# A minibinder against a Patescibacteria NYN domain

A tyrosine on a helix of the target, an NYN domain-containing protein from the Patescibacteria group, marked the binding site. Around it lay nonpolar side chains, bordered by arginines and aspartates. The structures and binding outcomes described here were computed by a predictive model rather than measured.

Target sequence: MSNQILNFNAKEINWQQWGRIVVFINVANVVYSLRDLGWRMDYKKLQSYFQTQAKLVDIYFYYSTQKDNNGQANLLAMLARRGFRLAVKEVKIITIGKNEVMYKGNCDVELTIDMIDIMPAYDTAVLLSGDSDFAPLVKYVQRRGKRVIVVSTRGHIGRELIQAADRFIWFNWFKNIWNFEA

Starting binder, 67 residues: MSIYEENAEFLRRVFGTAVAVKFLRRRYRKGDLSKKDAVRLLRKILEKTTDPEDRRFVIEVLREVEQ

Structure prediction before any mutation:
Amino acid sequence: MSNQILNFNAKEINWQQWGRIVVFINVANVVYSLRDLGWRMDYKKLQSYFQTQAKLVDIYFYYSTQKDNNGQANLLAMLARRGFRLAVKEVKIITIGKNEVMYKGNCDVELTIDMIDIMPAYDTAVLLSGDSDFAPLVKYVQRRGKRVIVVSTRGHIGRELIQAADRFIWFNWFKNIWNFEA
Amino acid sequence: MSIYEENAEFLRRVFGTAVAVKFLRRRYRKGDLSKKDAVRLLRKILEKTTDPEDRRFVIEVLREVEQ
């Protein structure tokens, strides 16, 4: 079933059949994935795409930084003015054992809580992340009658997440639409 | 079991006590979860919680809810 959906051309996705859409952007995962693919996402183009192609309810933007990043302040202010819901957290490095560290930010937690909190507002969640730690969340909202589309790259998406999603879409299917330089 | 209790238990089991407590606090602050129900659910979580940091956080939120 999922492979048949993946064989459809992305430019022919009928978003209307997925009902009300909320987009959840795990920015660190997106930036990391797209760097390997050689392009950068223009979040305004992503917003315009969903506004014209879908019944878009909201876009949640989960940004983590290791320090105050004044170079990003203009981006965040612009996204806020366009109605993005922002969650910005500082990532901490925590030693959890001998020669073992953990990068502790709360963006994955905030994304998880938000997706559950707003279930009445959407029919389909679009998750921009390949992190398999989200597989239990995907299954949970599905049991509550919601669908989940995952957008990621094959090199960075976890097997459990691919198996859980109602549909998986390559980032590169959107390169000519969402690329900052397109 | 209410949807809030089900959501909190899922979050606790999969993502940990702190996440479940943050979820309940948010529902309480927004007015979707009564003081009585918030206290009941938080105390149930406290009964299941052994980690000292998590216990401290639950108690902190209980104090907020109870004033």

Helix 1 of the binder lay across the target's Ile116, Pro136 and Tyr140, while helix 2 ran from the target's Val109 and Ile113 to Asp114 and Asp117. Each trial made one substitution in the running best, initially the starting binder.

## The nonpolar patch and its margins

Trial 1 made Phe10→Ile, and predicted binding deteriorated sharply against the running best. In helix 1, the phenylalanine had rested on the target's Ile116, Pro136 and Tyr140. The variant could not be placed reliably, suggesting that a shorter, branched side chain fitted this patch poorly.

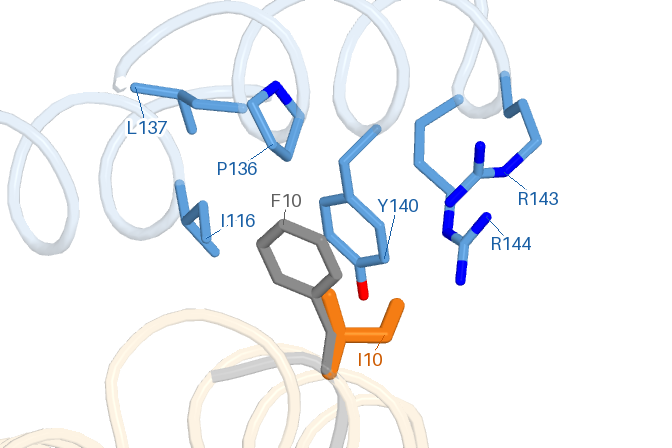
Phe10→Ile overlaid on the earlier design's pose near Ile116, Pro136 and Tyr140, with the old side chain gray, the new one orange and target residues blue. Each close-up shows one of several predicted models, with close polar atoms joined by dashes; only those that persist from model to model count as bonds in the text.

In trial 2, Phe10→Leu was predicted to give much weaker binding than the running best, again without a dependable pose. Leucine branches farther from the backbone than isoleucine, so branching position alone seemed not to explain the loss.

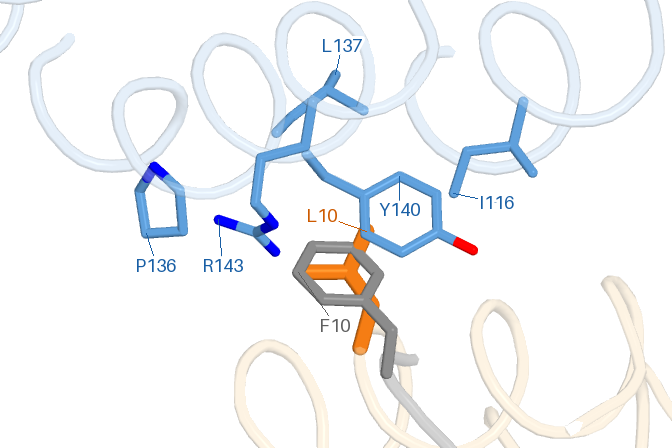
Phe10→Leu beside the target's Ile116, Pro136 and Tyr140.

Per the model, Ala18→Arg in trial 3 probably impaired recognition of the target. The alanine, in helix 2, had made no lasting contact, and the variant's placement was uncertain, so the contacts offered no explanation.

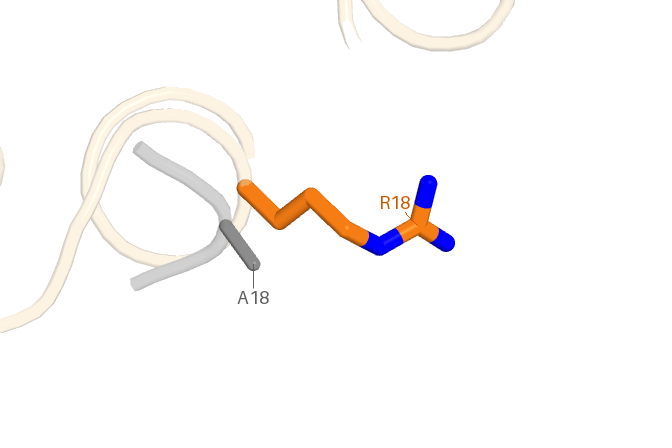
Ala18→Arg, with no target residue near enough to draw.

The Phe15→Tyr variant of trial 4 was predicted to bind better than the running best, and replaced it. This helix 1 ring kept its contact with the target's Thr112 and added hydrogen bonds to the target backbone at Asp133 and Leu137. The new hydroxyl probably anchored the ring to those polar groups. The binder's Arg26 also gained packing against the target's Ile113.

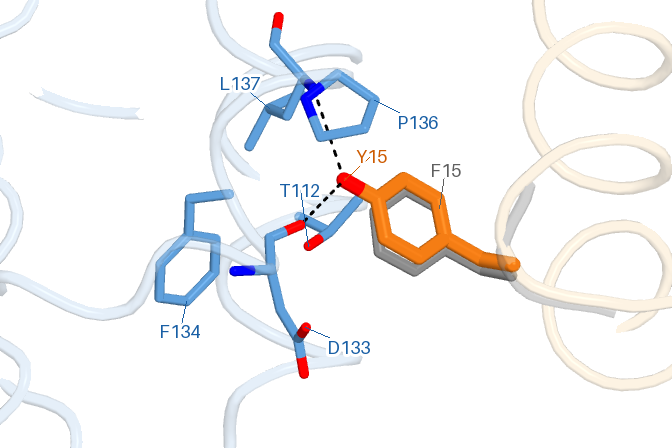
Phe15→Tyr among the target's Thr112, Asp133 and Leu137.

Trial 5 tested Phe10→Met, and modelled binding fell far below the running best. No trustworthy pose emerged. With flexible methionine faring like isoleucine and leucine, the patch beside the target's Tyr140 appeared to need a broad aromatic face as well as nonpolar character.

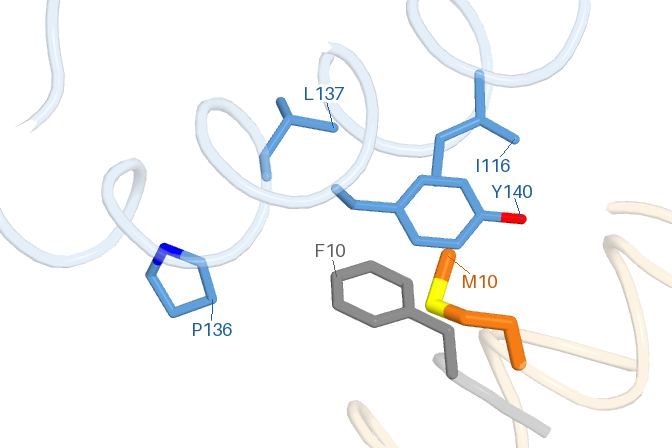
Phe10→Met near the target's Ile116, Pro136, Leu137 and Tyr140.

## The acidic edge and the Arg144 end

For Arg26→His in trial 6, computed binding was greatly weakened relative to the running best. From helix 2, the arginine had lain against the target's Ile113 and formed salt bridges with Asp114 and Asp117. Histidine is shorter and mostly uncharged, but the variant had no reliable pose to show which difference mattered.

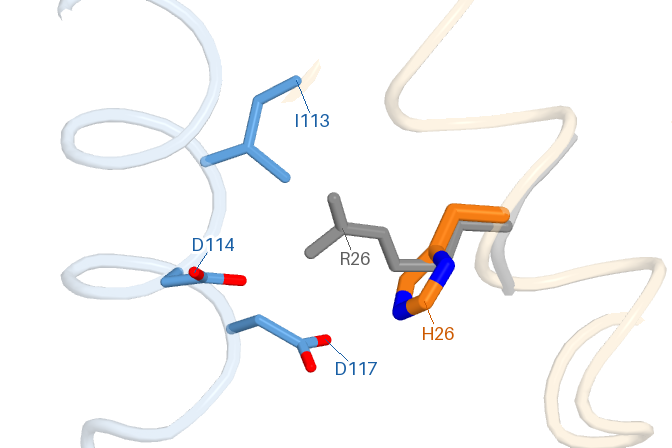
Arg26→His facing the target's Ile113, Asp114 and Asp117.

In trial 7, the model indicated that Ile3→Tyr severely impaired recognition. The isoleucine, early in helix 1, had leaned on the target's Arg144, and tyrosine reached Met119 as well. Meanwhile, the binder's Arg26 lost its contact with the target's Ile113. The bulkier ring may have shifted the binder unfavorably.

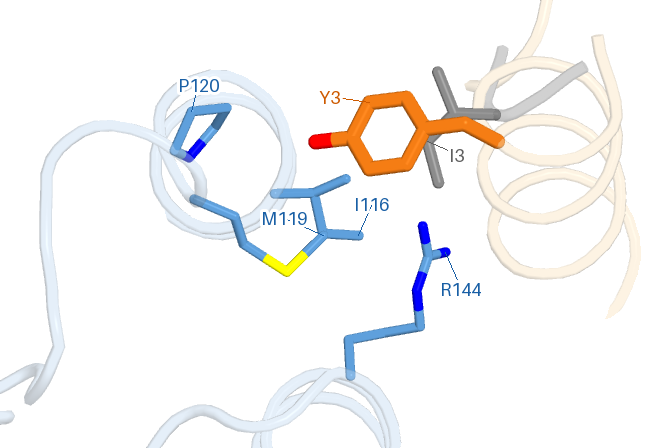
Ile3→Tyr near the target's Met119 and Arg144.

According to the prediction, the Arg26→Gln variant of trial 8 bound about as well as the running best, which was retained. Glutamine gave up both salt bridges and only grazed the target's Ile113 and Asp114. Those bridges therefore seemed dispensable, and histidine's poor showing may have reflected its rigid ring more than the missing charge.

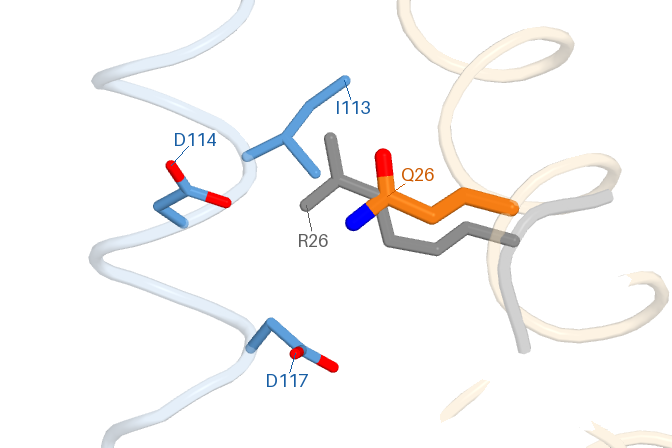
Arg26→Gln beside the target's Ile113, Asp114 and Asp117.

Trial 9 introduced Asn7→His, and predicted binding improved, making this the running best. In helix 1, asparagine had packed on the target's Ile116 and Tyr140 and hydrogen-bonded to Tyr140 and Arg144. Histidine kept that packing and a side-chain bond to Tyr140, while trading the Arg144 bond for packing. A compact polar ring plausibly covered more surface while still satisfying the tyrosine.

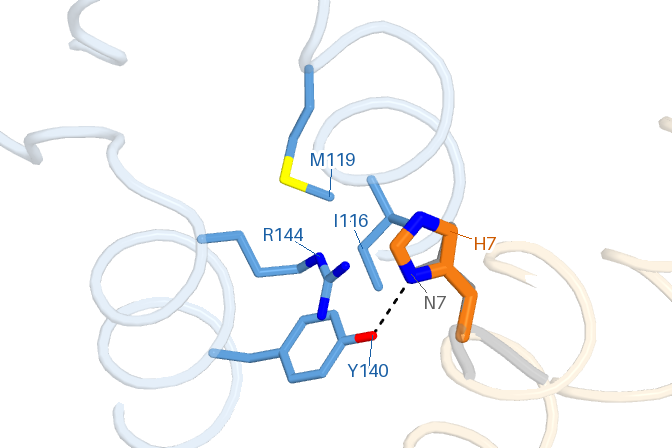
Asn7→His among the target's Ile116, Tyr140 and Arg144.

## Helix 1 and the binder's outer surface

For Tyr15→Leu in trial 10, computed binding was far weaker than that of the running best. Leucine still touched the target's Thr112 but lost the Leu137 packing and both hydrogen bonds to the target backbone. The binder's Arg26 also left the target's Ile113. This supported the inference that the ring's reach and its hydroxyl were useful here.

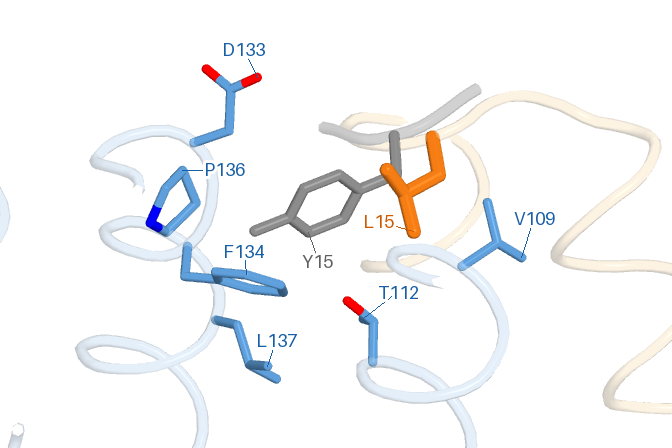
Tyr15→Leu near the target's Thr112, Asp133 and Leu137.

Per the model, Glu9→Asp in trial 11 left recognition essentially intact, and it was not carried forward. Neither acid engaged the target consistently from this helix 1 position. The binder's Phe23 lost its packing on the target's Asp117, apparently at little cost.

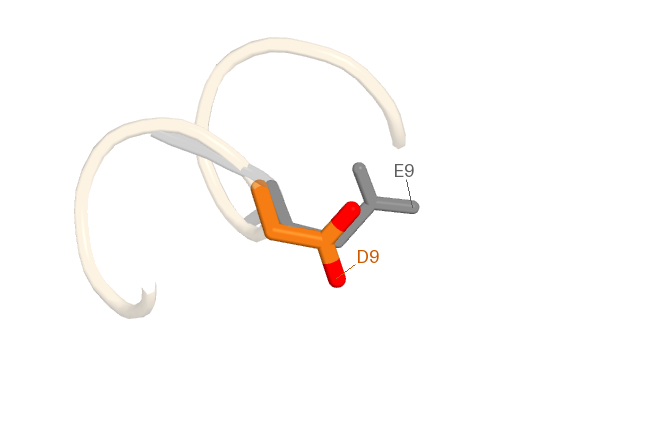
Glu9→Asp, with no target residue within drawing range.

The Tyr4→Asp variant of trial 12 was predicted to bind far better, and became the running best. Neither residue at this helix 1 position made a stable target contact. Elsewhere, the binder's Lys30 gained a salt bridge to the target's Asp117, and the binder's Asp32 came close to that same negative charge. The binder's Arg26 lost its bridge to Asp117 and its packing on the target's Ile113.

These mixed changes did not explain so large a gain. An aspartate near the start of a helix can favor the helix dipole, so an effect on the binder's own structure was one possibility.

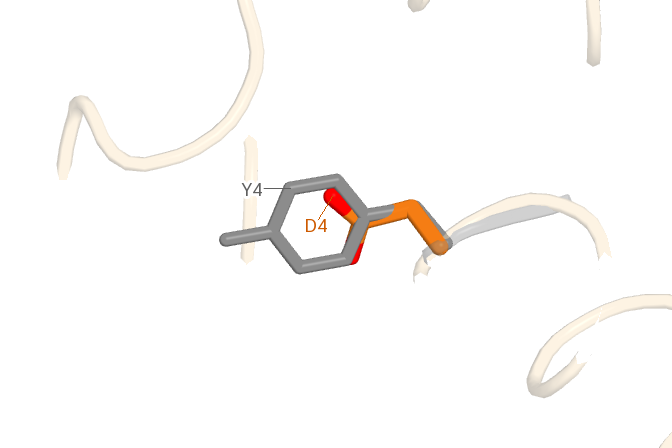
Tyr4→Asp, with no target residue close enough to show.

With Glu60→Ser in trial 13, modelled binding held steady, and the running best stayed in place. This helix 4 position had no persistent target contact before or after. A hydrogen bond from the backbone of the binder's His7 to the target's Tyr140 disappeared without evident penalty.

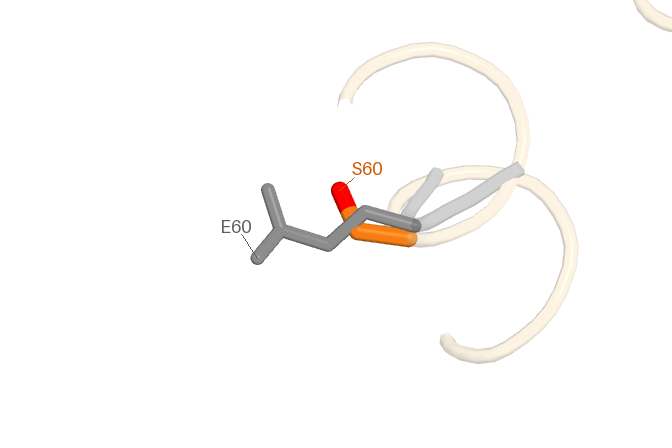
Glu60→Ser, with no target residue nearby to draw.

## Contacts along helices 1 and 2

In trial 14, Leu11→Met weakened predicted binding relative to the running best. The helix 1 leucine had sat against the target's Ile116, and methionine touched Ile113 too. Despite that wider reach, the more flexible chain may have fitted less snugly.

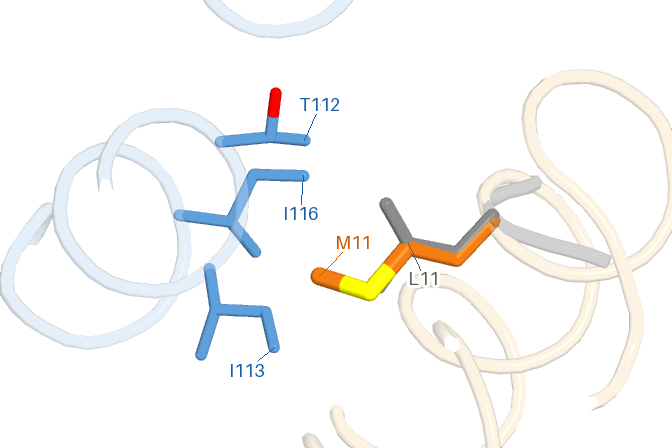
Leu11→Met against the target's Ile113 and Ile116.

Per the model, His7→Tyr in trial 15 greatly impaired recognition. Histidine had packed on the target's Ile116 and Tyr140 and hydrogen-bonded to the latter, whereas the variant found no convincing pose. Since both asparagine and histidine had been accommodated, tyrosine was probably too large.

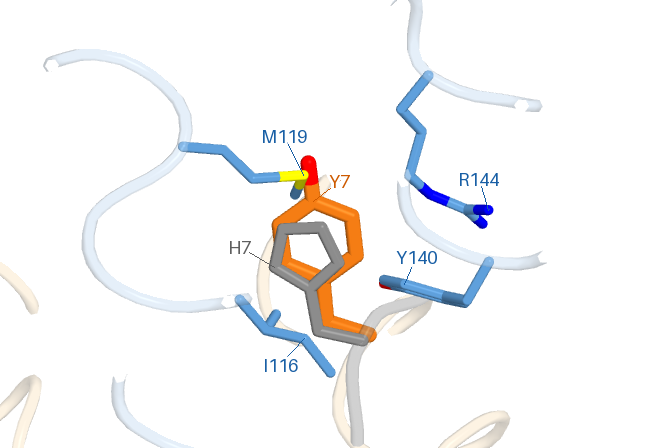
His7→Tyr near the target's Ile116, Tyr140 and Arg144.

According to the prediction, the Lys22→Ala variant of trial 16 bound far worse than the running best. The helix 2 lysine had been near the like-charged Lys89 of the target, while alanine only brushed the target's Ile113. The binder's Arg26 regained packing on Ile113, and its His7 lost the backbone bond to the target's Tyr140. Removing a repulsion would ordinarily help, and the contacts left this loss unexplained.

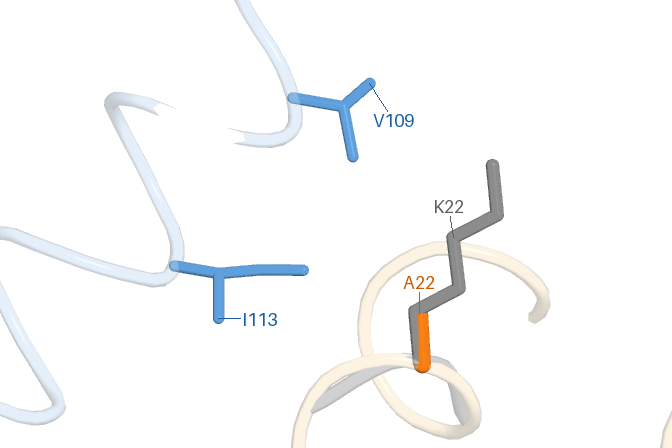
Lys22→Ala near the target's Val109 and Ile113.

Trial 17 made Glu6→Leu, and predicted binding deteriorated against the running best. A salt bridge from helix 1 to the target's Arg144 gave way to glancing contacts with Tyr140 and Arg144. The binder also lost the His7 backbone bond to the target's Tyr140 and the Phe10 packing on the target's Leu137. Leucine probably could not compensate for the missing charge pair.

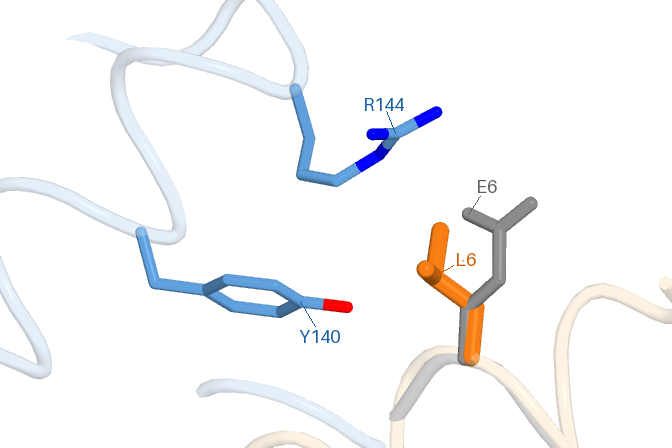
Glu6→Leu beside the target's Tyr140 and Arg144.

## The whole interface

The best design came from trial 12 and carried Tyr4→Asp, Asn7→His and Phe15→Tyr. It was predicted to bind far better than the starting binder, with a confidently modelled interface.

Final binder: MSIDEEHAEFLRRVYGTAVAVKFLRRRYRKGDLSKKDAVRLLRKILEKTTDPEDRRFVIEVLREVEQ

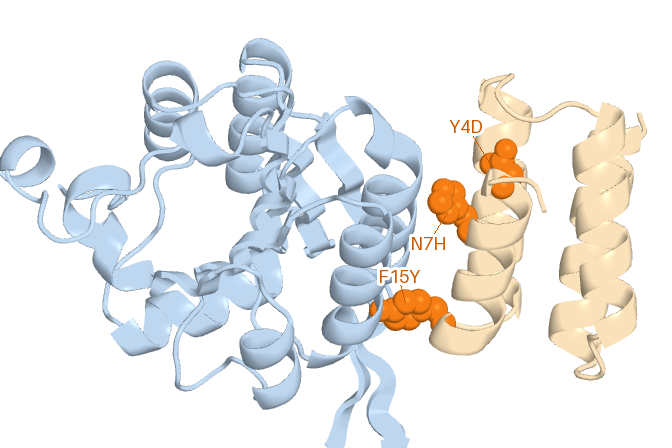
The final complex, with the target pale blue, the binder pale orange and side chains that differ from the start as orange spheres.

The predictions favored a binder with Phe10 spread over the target's Ile116, Pro136, Leu137 and Tyr140, flanked by a compact polar ring at binder position 7 and leucine at 11. They also favored tyrosine at 15, bonding to the target backbone, and glutamate at 6, opposite the target's Arg144. In helix 2, the binder's Val19 and Phe23 covered the target's Ile113, and Arg27 and Lys30 paired with the target's Asp117, although none of these four was varied.

Away from direct contact, the model preferred aspartate to tyrosine at binder position 4 and tolerated the changes at 9 and 60. Position 26 accepted arginine or glutamine. The predictions argued against aliphatic replacements at 6, 10 or 15, tyrosine at 3 or 7, methionine at 11, arginine at 18, alanine at 22 and histidine at 26.